# Substitutions in a minibinder against an HTH iclR-type domain-containing protein

The target was an HTH iclR-type domain-containing protein from Nitrosomonadales.

Target sequence: MKAIIELTSWKTSQARALRAAKRADAGKPVSADYHLDFDSMASLFSDITPARMQVIETSKQLGALSVYALAKAMGRNYSNVHRDVRKLLELELLARDEDGKVYVPWKDVVLNVSLTGDSLAA

Starting binder sequence: MSEEELEKLNLTGLLAALIAALEAKDEEEAKKVVKQMDKKFGEFMVKVLRSFGNKNGKKYVKKIRKKLSS

The predicted pose of the binder on its target:
């Protein structure tokens, strides 16, 4: 299972979901990959900042940590990392375990953005 | 749609109804559709919602499901 962060229109997002539902109704395999679709470049990079990408990378490398331990490992201010983790939990790019530690639940997190392509075309 | 009409739909039909309710910003219709999807398709609903990637759509569906569980 991987997380795929994309710049993709509402129409394309719904078409993918409808194809998955059709496969499920036909008794066919359905991918468990997590799609996170943004419908504007501004919205995408407002949420998926360089600092937050580094949080994901470090959390994946080190495994489940408290937010305090993660901030310390990164050499960053606790309050700032806590805010980044809260957003990443909301986006489901991070998860909490039973002990309240945060980790990356995906085998890989992929950012797939075409800067000049027609990805937002309806 | 009535709950009886929704009960006859497969997952494709329920997802299409959910999309229509989201586009119309019809919260009460969205609640009815999500309730029926959870009732009939719980385990498959997770995979289908993962494929429905629109960030604002995901956020709205979570809000609806939270209201249904409270």
């Amino acid at each position: 299972m991987k997380a795929i962060i994309e710049l993709t229109s509402w129409k394309t997002s719904q078409a993918r979901a409808l194809r998955a539902a059709k496969r499920a109704d036909a008794g066919k395999p359905v991918s468990a990959d997590y799609h996170l679709d943004f419908d504007s470049m501004a919205s995408l990079f407002s949420d998926i900042t360089p600092a937050r990408m580094q949080v994901i990378e470090t959390s994946k490398q080190l495994g489940a940590l408290s937010v305090y331990a993660l901030a310390k490992a990164m050499g960053r201010n606790y309050s700032n990392v806590h805010r980044d983790v809260r957003k990443l939990l909301e986006l489901e790019l991070l998860a909490r375990d039973e002990d309240g530690k945060v980790y990356v639940p995906w085998k890989d997190v992929v950012l797939n953005v075409s800067l000049t392509g027609d990805s937002l075309a309806a | 749609m009535s709950e009886e009409e929704l009960e006859k739909l497969n997952l494709t039909g329920l997802l299409a109804a959910l999309i229509a309710a989201l586009e119309a910003k019809d919260e009460e219709e969205a609640k009815k559709v999500v309730k029926q999807m959870d009732k009939k398709f719980g385990e498959f609903m997770v995979k289908v919602l993962r494929s429905f990637g629109n960030k604002n759509g995901k956020k709205y569906v979570k809000k609806i499901r939270k209201k249904l569980s409270s």

Every structure and outcome here is a computed view of the interface, not a laboratory measurement.

## I19→V and K59→N

The first mutant, I19→V with K59→N, had lower predicted affinity than the starting binder, which remained the incumbent. In helix 2, binder I19 had rested against target Q14 and L18, whereas valine, one carbon smaller, reached only Q14. Position 59, in helix 5, merely grazed target E90 with either side chain, so lost hydrophobic packing seemed the likelier cause.

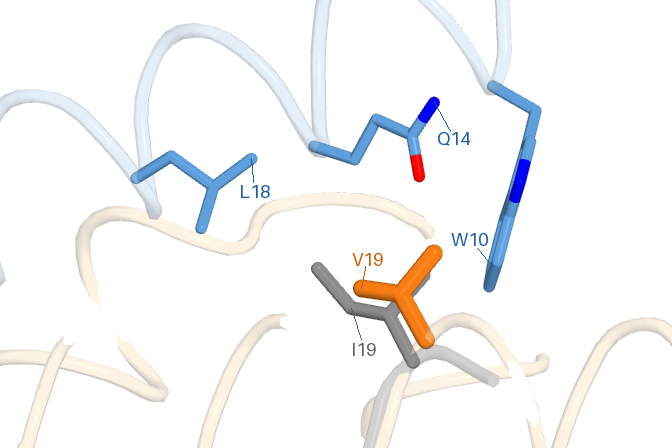
Binder I19→V, with the old side chain in gray, the new one in orange, and target W10, Q14 and L18 in blue. These views use one predicted model apiece and draw its polar contacts as dashes; a bond that most other predictions lack is treated as absent in the text.

## L15→M and K62→Q

With L15→M and K62→Q, predicted affinity was essentially unchanged, and the incumbent stayed. Methionine preserved leucine's packing against target A17 and L18. In helix 5, glutamine traded lysine's salt bridge to target E92 and hydrogen bond to the E90 backbone for a hydrogen bond to E92, perhaps an adequate replacement.

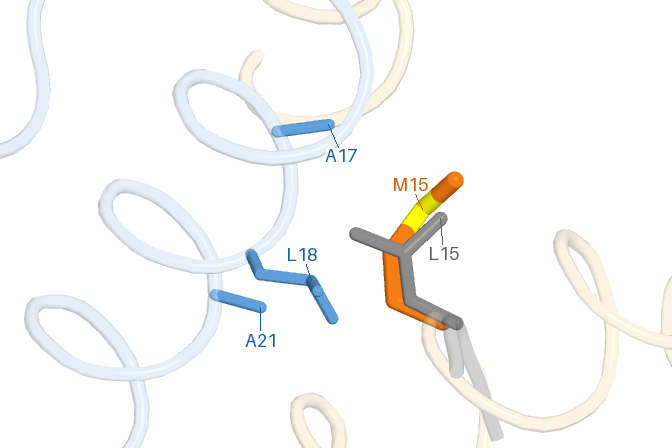
Binder L15→M beside target A17, L18 and A21.

## F52→D and N54→W

The loop substitutions F52→D and N54→W were computed to be unfavorable. Binder F52 had lain against target W10, Q14 and A17, but aspartate kept only A17. The new tryptophan met target W10 and S13, while binder E23 lost its hold on that same W10. Putting a charge where an aromatic ring had packed probably cost more than tryptophan could return.

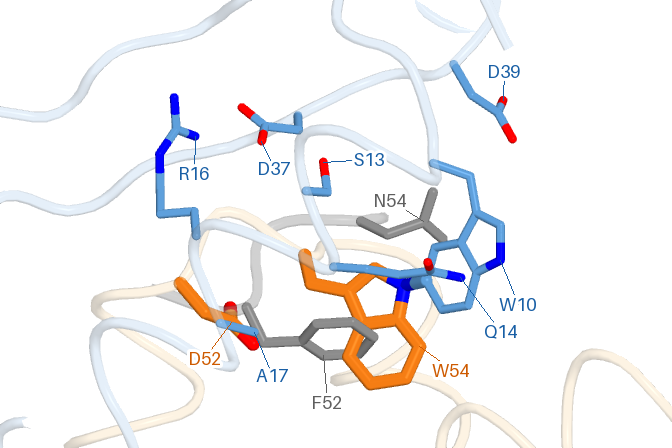
Binder F52→D and N54→W with target W10, S13, Q14 and A17.

## I19→S and F52→V

Predicted affinity fell with I19→S and F52→V. Serine formed a hydrogen bond to target Q14 but gave up L18. Valine retained none of the phenylalanine's packing, and neighboring binder residues R50 and S51 lost hydrogen bonds to target A32 and R16. Hydrophobic character alone appeared insufficient at position 52.

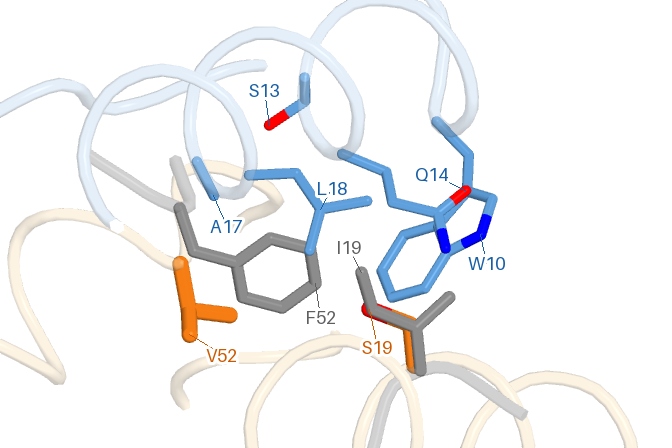
Binder I19→S and F52→V near target W10, Q14, A17 and L18.

## L11→M and L22→K

The mutant carrying L11→M and L22→K, both in helix 2, was inferior by the score. Methionine kept the contacts with target A21 and D25, and lysine still leaned on target W10, so the immediate contacts did not explain the result. Elsewhere, binder E23 and K55 lost packing against target W10 and L36, respectively.

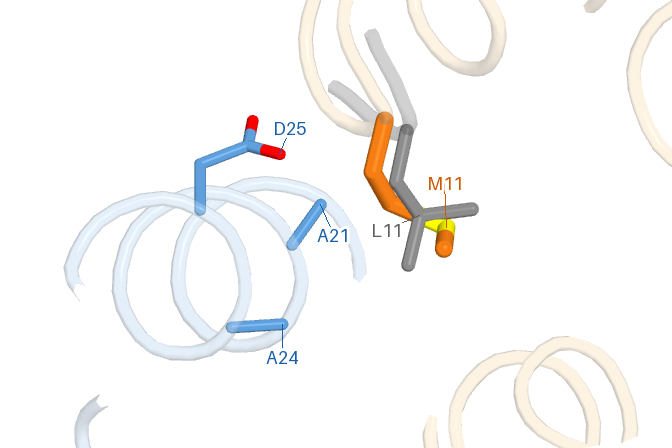
Binder L11→M beside target A21, A24 and D25.

## L11→N and G53→T

Combining L11→N with G53→T lowered predicted affinity. Asparagine added a hydrogen bond to target D25, but threonine lost the backbone-to-backbone hydrogen bond between binder G53 and target D37. Glycine permits close approaches and backbone angles that a branched residue resists, and the loop may have needed that freedom.

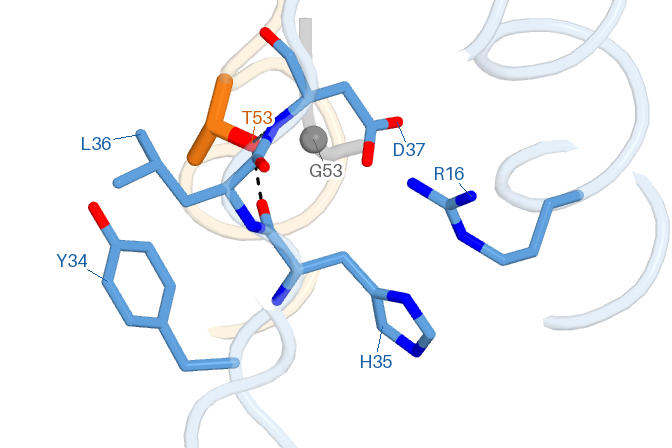
Binder G53→T near target H35, L36 and D37.

## L15→M and I19→M

Predicted affinity rose with L15→M and I19→M, and this mutant became the incumbent. Binder M15 kept target A17 and L18 and extended to A21, while binder M19 held target Q14 but released L18. Binder F44 also gained contact with target A24. Flexible methionines may have fitted the target helix better, although neither substitution was tested alone.

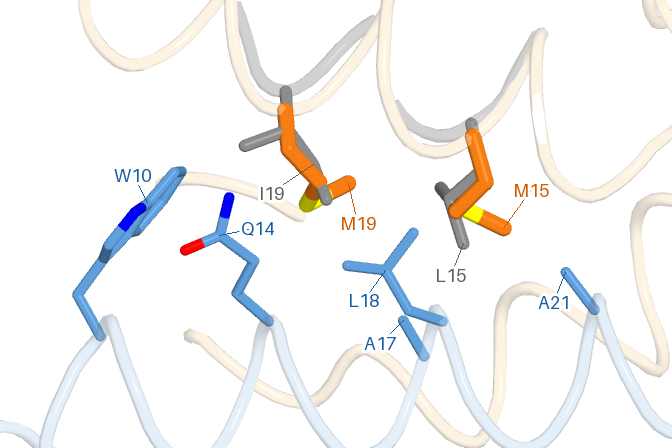
Binder L15→M and I19→M with target Q14, A17, L18 and A21.

## F52→R and K58→A

The pair F52→R and K58→A was far inferior to the new incumbent by the score. Arginine abandoned the patch formed by target W10, S13, Q14 and A17. In helix 5, alanine could neither lie along target Y34 and L36 nor bond to the H35 backbone, as lysine had. Binder L22 also left target W10, suggesting a disturbance that spread across the interface.

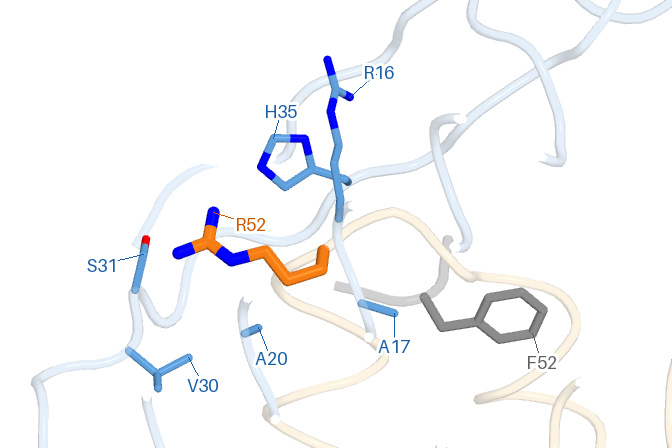
Binder F52→R, with the old binder overlaid on the new pose, near target R16, A17 and H35.

## E23→Q and K58→H

Predicted affinity fell steeply with E23→Q and K58→H. Glutamine, in helix 2, still touched target W10 but lacked glutamate's hydrogen bond to it. Histidine kept target Y34 while losing L36 and the bond to the H35 backbone. Together with the preceding mutant, this suggested that lysine's reach and terminal amine mattered at position 58.

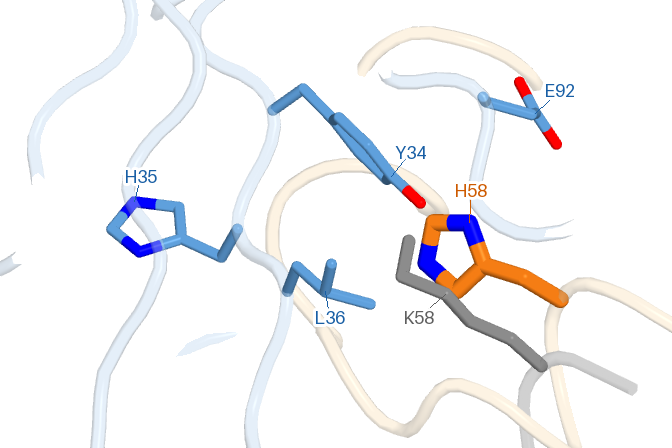
Binder K58→H beside target Y34, H35 and L36.

## E23→L and K55→N

The mutant with E23→L and K55→N had lower predicted affinity. Leucine packed against target W10 without a hydrogen bond. At the start of helix 5, binder K55 had stretched across target L36, F38 and L91 to form a salt bridge with D47. The shorter, neutral asparagine lost L91 and offered D47 only a hydrogen bond, plausibly a poorer match.

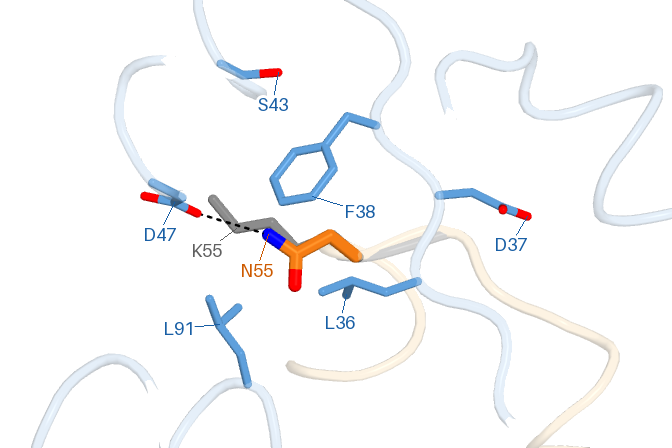
Binder K55→N among target L36, F38, D47 and L91.

## L11→V and F52→S

Together, L11→V and F52→S were computed to be strongly unfavorable. Valine maintained the contacts with target A21 and D25. The small, polar serine only skimmed the surface that phenylalanine had covered and no longer reached target W10, again pointing to the loss of the ring.

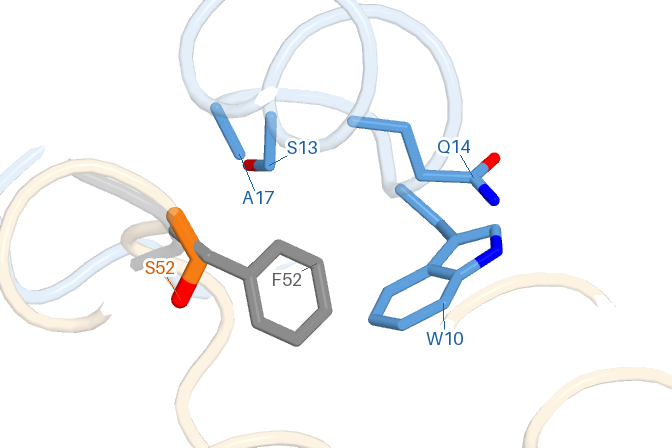
Binder F52→S with target W10, S13, Q14 and A17.

## E23→R and F44→N

The mutant bearing E23→R and F44→N was superior by the score, and both substitutions joined the methionines in the incumbent. The contacts offered no clear reason. Arginine lost glutamate's hydrogen bond and scarcely met target W10, while asparagine, in helix 4, touched target A24 as phenylalanine had. Binder M19 gained target A17 and binder K47 gained target S31, but binder M15 lost target A17 and L18.

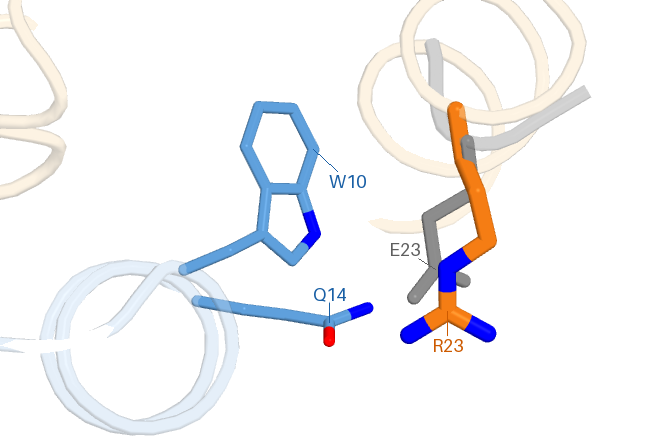
Binder E23→R near target W10 and Q14.

## K47→I and K55→W

Predicted affinity was lower after K47→I and K55→W. In helix 4, isoleucine still touched target V30 but lost the bond to its backbone and the packing against S31 and A32. Tryptophan preserved the nonpolar contacts of binder K55 and added target E90, yet forfeited the salt bridge to D47. Added bulk apparently did not compensate for the missing polar interactions.

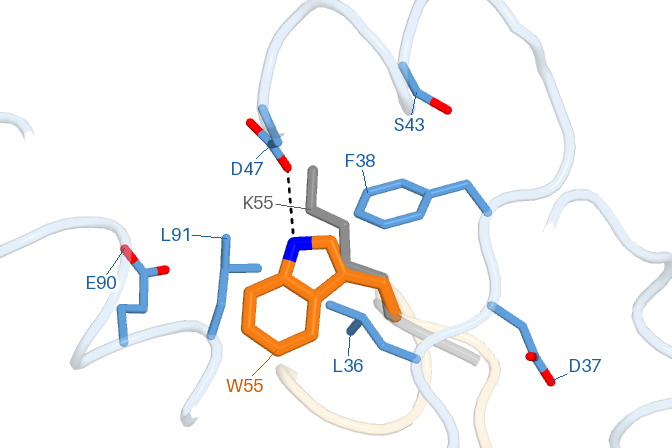
Binder K55→W among target L36, F38, D47, E90 and L91.

## M15→L and V48→F

With M15→L and V48→F, predicted affinity fell sharply. The restored leucine regained target A17 and L18. In helix 4, binder V48 had sat against target A20 and A21, but phenylalanine lay against A24 instead, and binder K47 lost packing with target V30 and S31. The ring was probably too large for the close fit against those alanines.

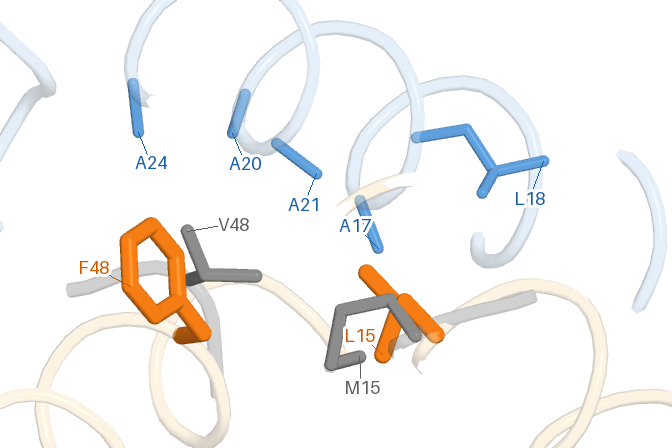
Binder M15→L and V48→F with target A17, L18, A20, A21 and A24.

## S51→A and K59→I

The substitutions S51→A and K59→I were computed to be favorable and were carried forward. At the end of helix 4, alanine kept the backbone hydrogen bond to target R16 and added packing against it. Isoleucine settled against target E90, which lysine had only brushed. Better nonpolar contact at either site, or both, could have accounted for the gain.

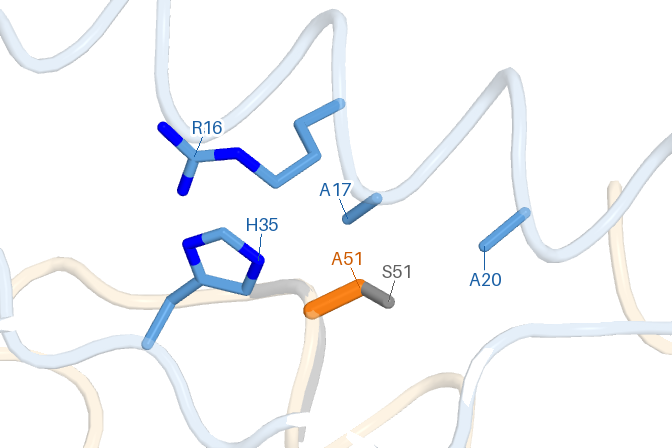
Binder S51→A beside target R16, A17, A20 and H35.

## G53→Q and K62→L

The mutant combining G53→Q and K62→L had much lower predicted affinity than the incumbent. Glutamine touched target Y34 but, like threonine earlier, lost the backbone bond to D37. Leucine rested on target E92, unable to form lysine's salt bridge to it or hydrogen bond to the E90 backbone. Because a mutant containing K62→Q had been tolerated, suspicion fell mainly on replacing the glycine.

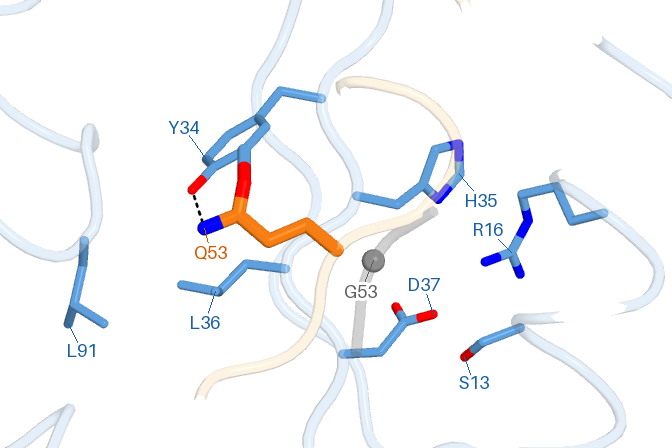
Binder G53→Q near target Y34, H35, L36 and D37.

## N10→D and K47→R

The pair N10→D and K47→R was about level by the score and was not adopted. In the loop before helix 2, aspartate lost asparagine's hydrogen bond to target D25 and placed a like charge beside it. Arginine reproduced lysine's contacts with target V30, S31 and A32. The contacts did not reveal why the expected repulsion carried no net penalty.

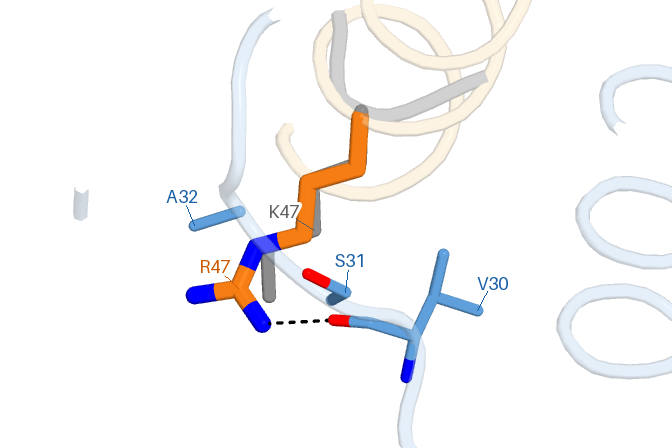
Binder K47→R beside target V30, S31 and A32.

## K47→R and K55→R

Predicted affinity hardly moved with K47→R and K55→R, leaving the incumbent in place. Binder R47 again matched lysine's contacts. Binder R55 kept the salt bridge to target D47 and the backbone bond to D37, although it lost L91 and lay near the positive K87. Conserving length and charge seemed sufficient.

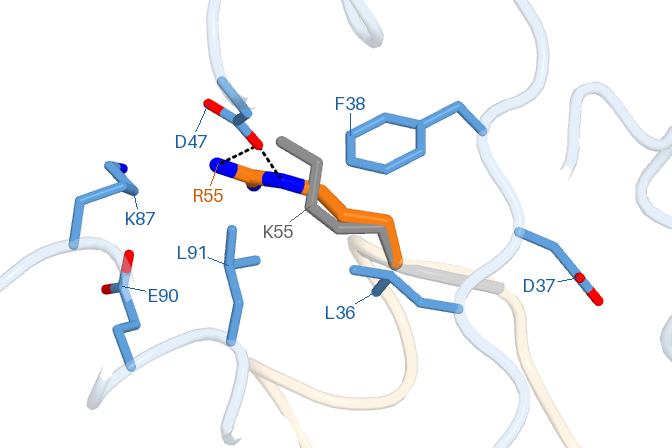
Binder K55→R with target D37, D47, K87 and L91.

## N54→D and K55→R

The combination of N54→D and K55→R was computed to be roughly neutral, and the incumbent was retained. Aspartate stayed against target W10 and gained a backbone hydrogen bond to S13, but approached the negative D39, effects that may have canceled. Arginine again held target D47 while releasing L91.

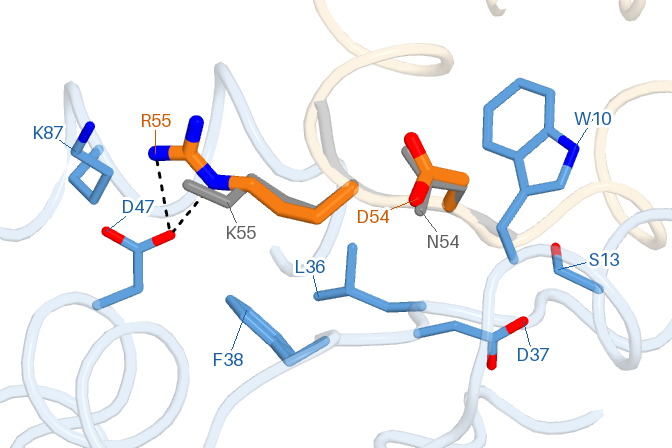
Binder N54→D and K55→R with target W10, S13, D37 and D47.

## The final design

The best design carried L15→M, I19→M, E23→R, F44→N, S51→A and K59→I. It was far superior to the starting binder by the score, and its interface was predicted with confidence.

Final binder sequence: MSEEELEKLNLTGLMAALMAALRAKDEEEAKKVVKQMDKKFGENMVKVLRAFGNKNGKIYVKKIRKKLSS

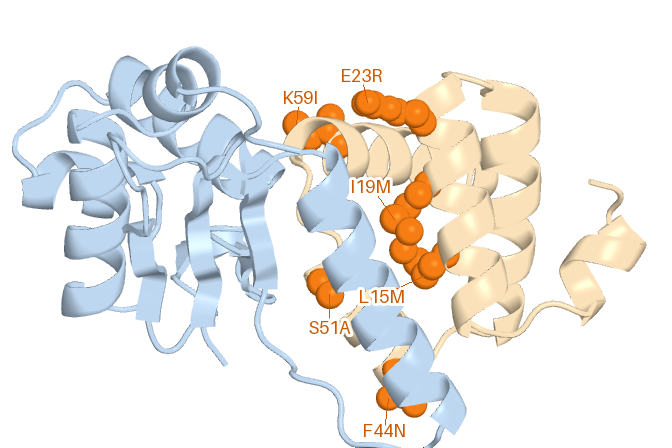
The final complex, with the target in pale blue, the binder in pale orange, and side chains that differ from the start as orange spheres.

## What the predictions favored

Because substitutions came in pairs, preferences at individual positions remained inferences. The predictions most consistently favored a binder loop with aromatic F52 against target W10 and A17, and G53 bonded backbone to backbone with target D37. Beside it, they favored long, positive side chains: lysine or arginine at binder position 55 to reach target D47, and lysine at position 58 to span target Y34, H35 and L36. Either basic residue served at position 47, against target V30 to A32.

Along the target's alanine-rich helix, the preferred binder had compact V48 and A51 and flexible M15 and M19. It also carried I59 against target E90, along with R23 and N44, whose benefit was unexplained. Binder T12 and R50, never varied, supplied hydrogen bonds to target D25 and H35, respectively.

The changes to avoid, as judged by the predictions, were small or charged replacements for binder F52, larger residues in place of G53, a bulky ring at position 48, and loss of the long, positive side chains at positions 55 and 58.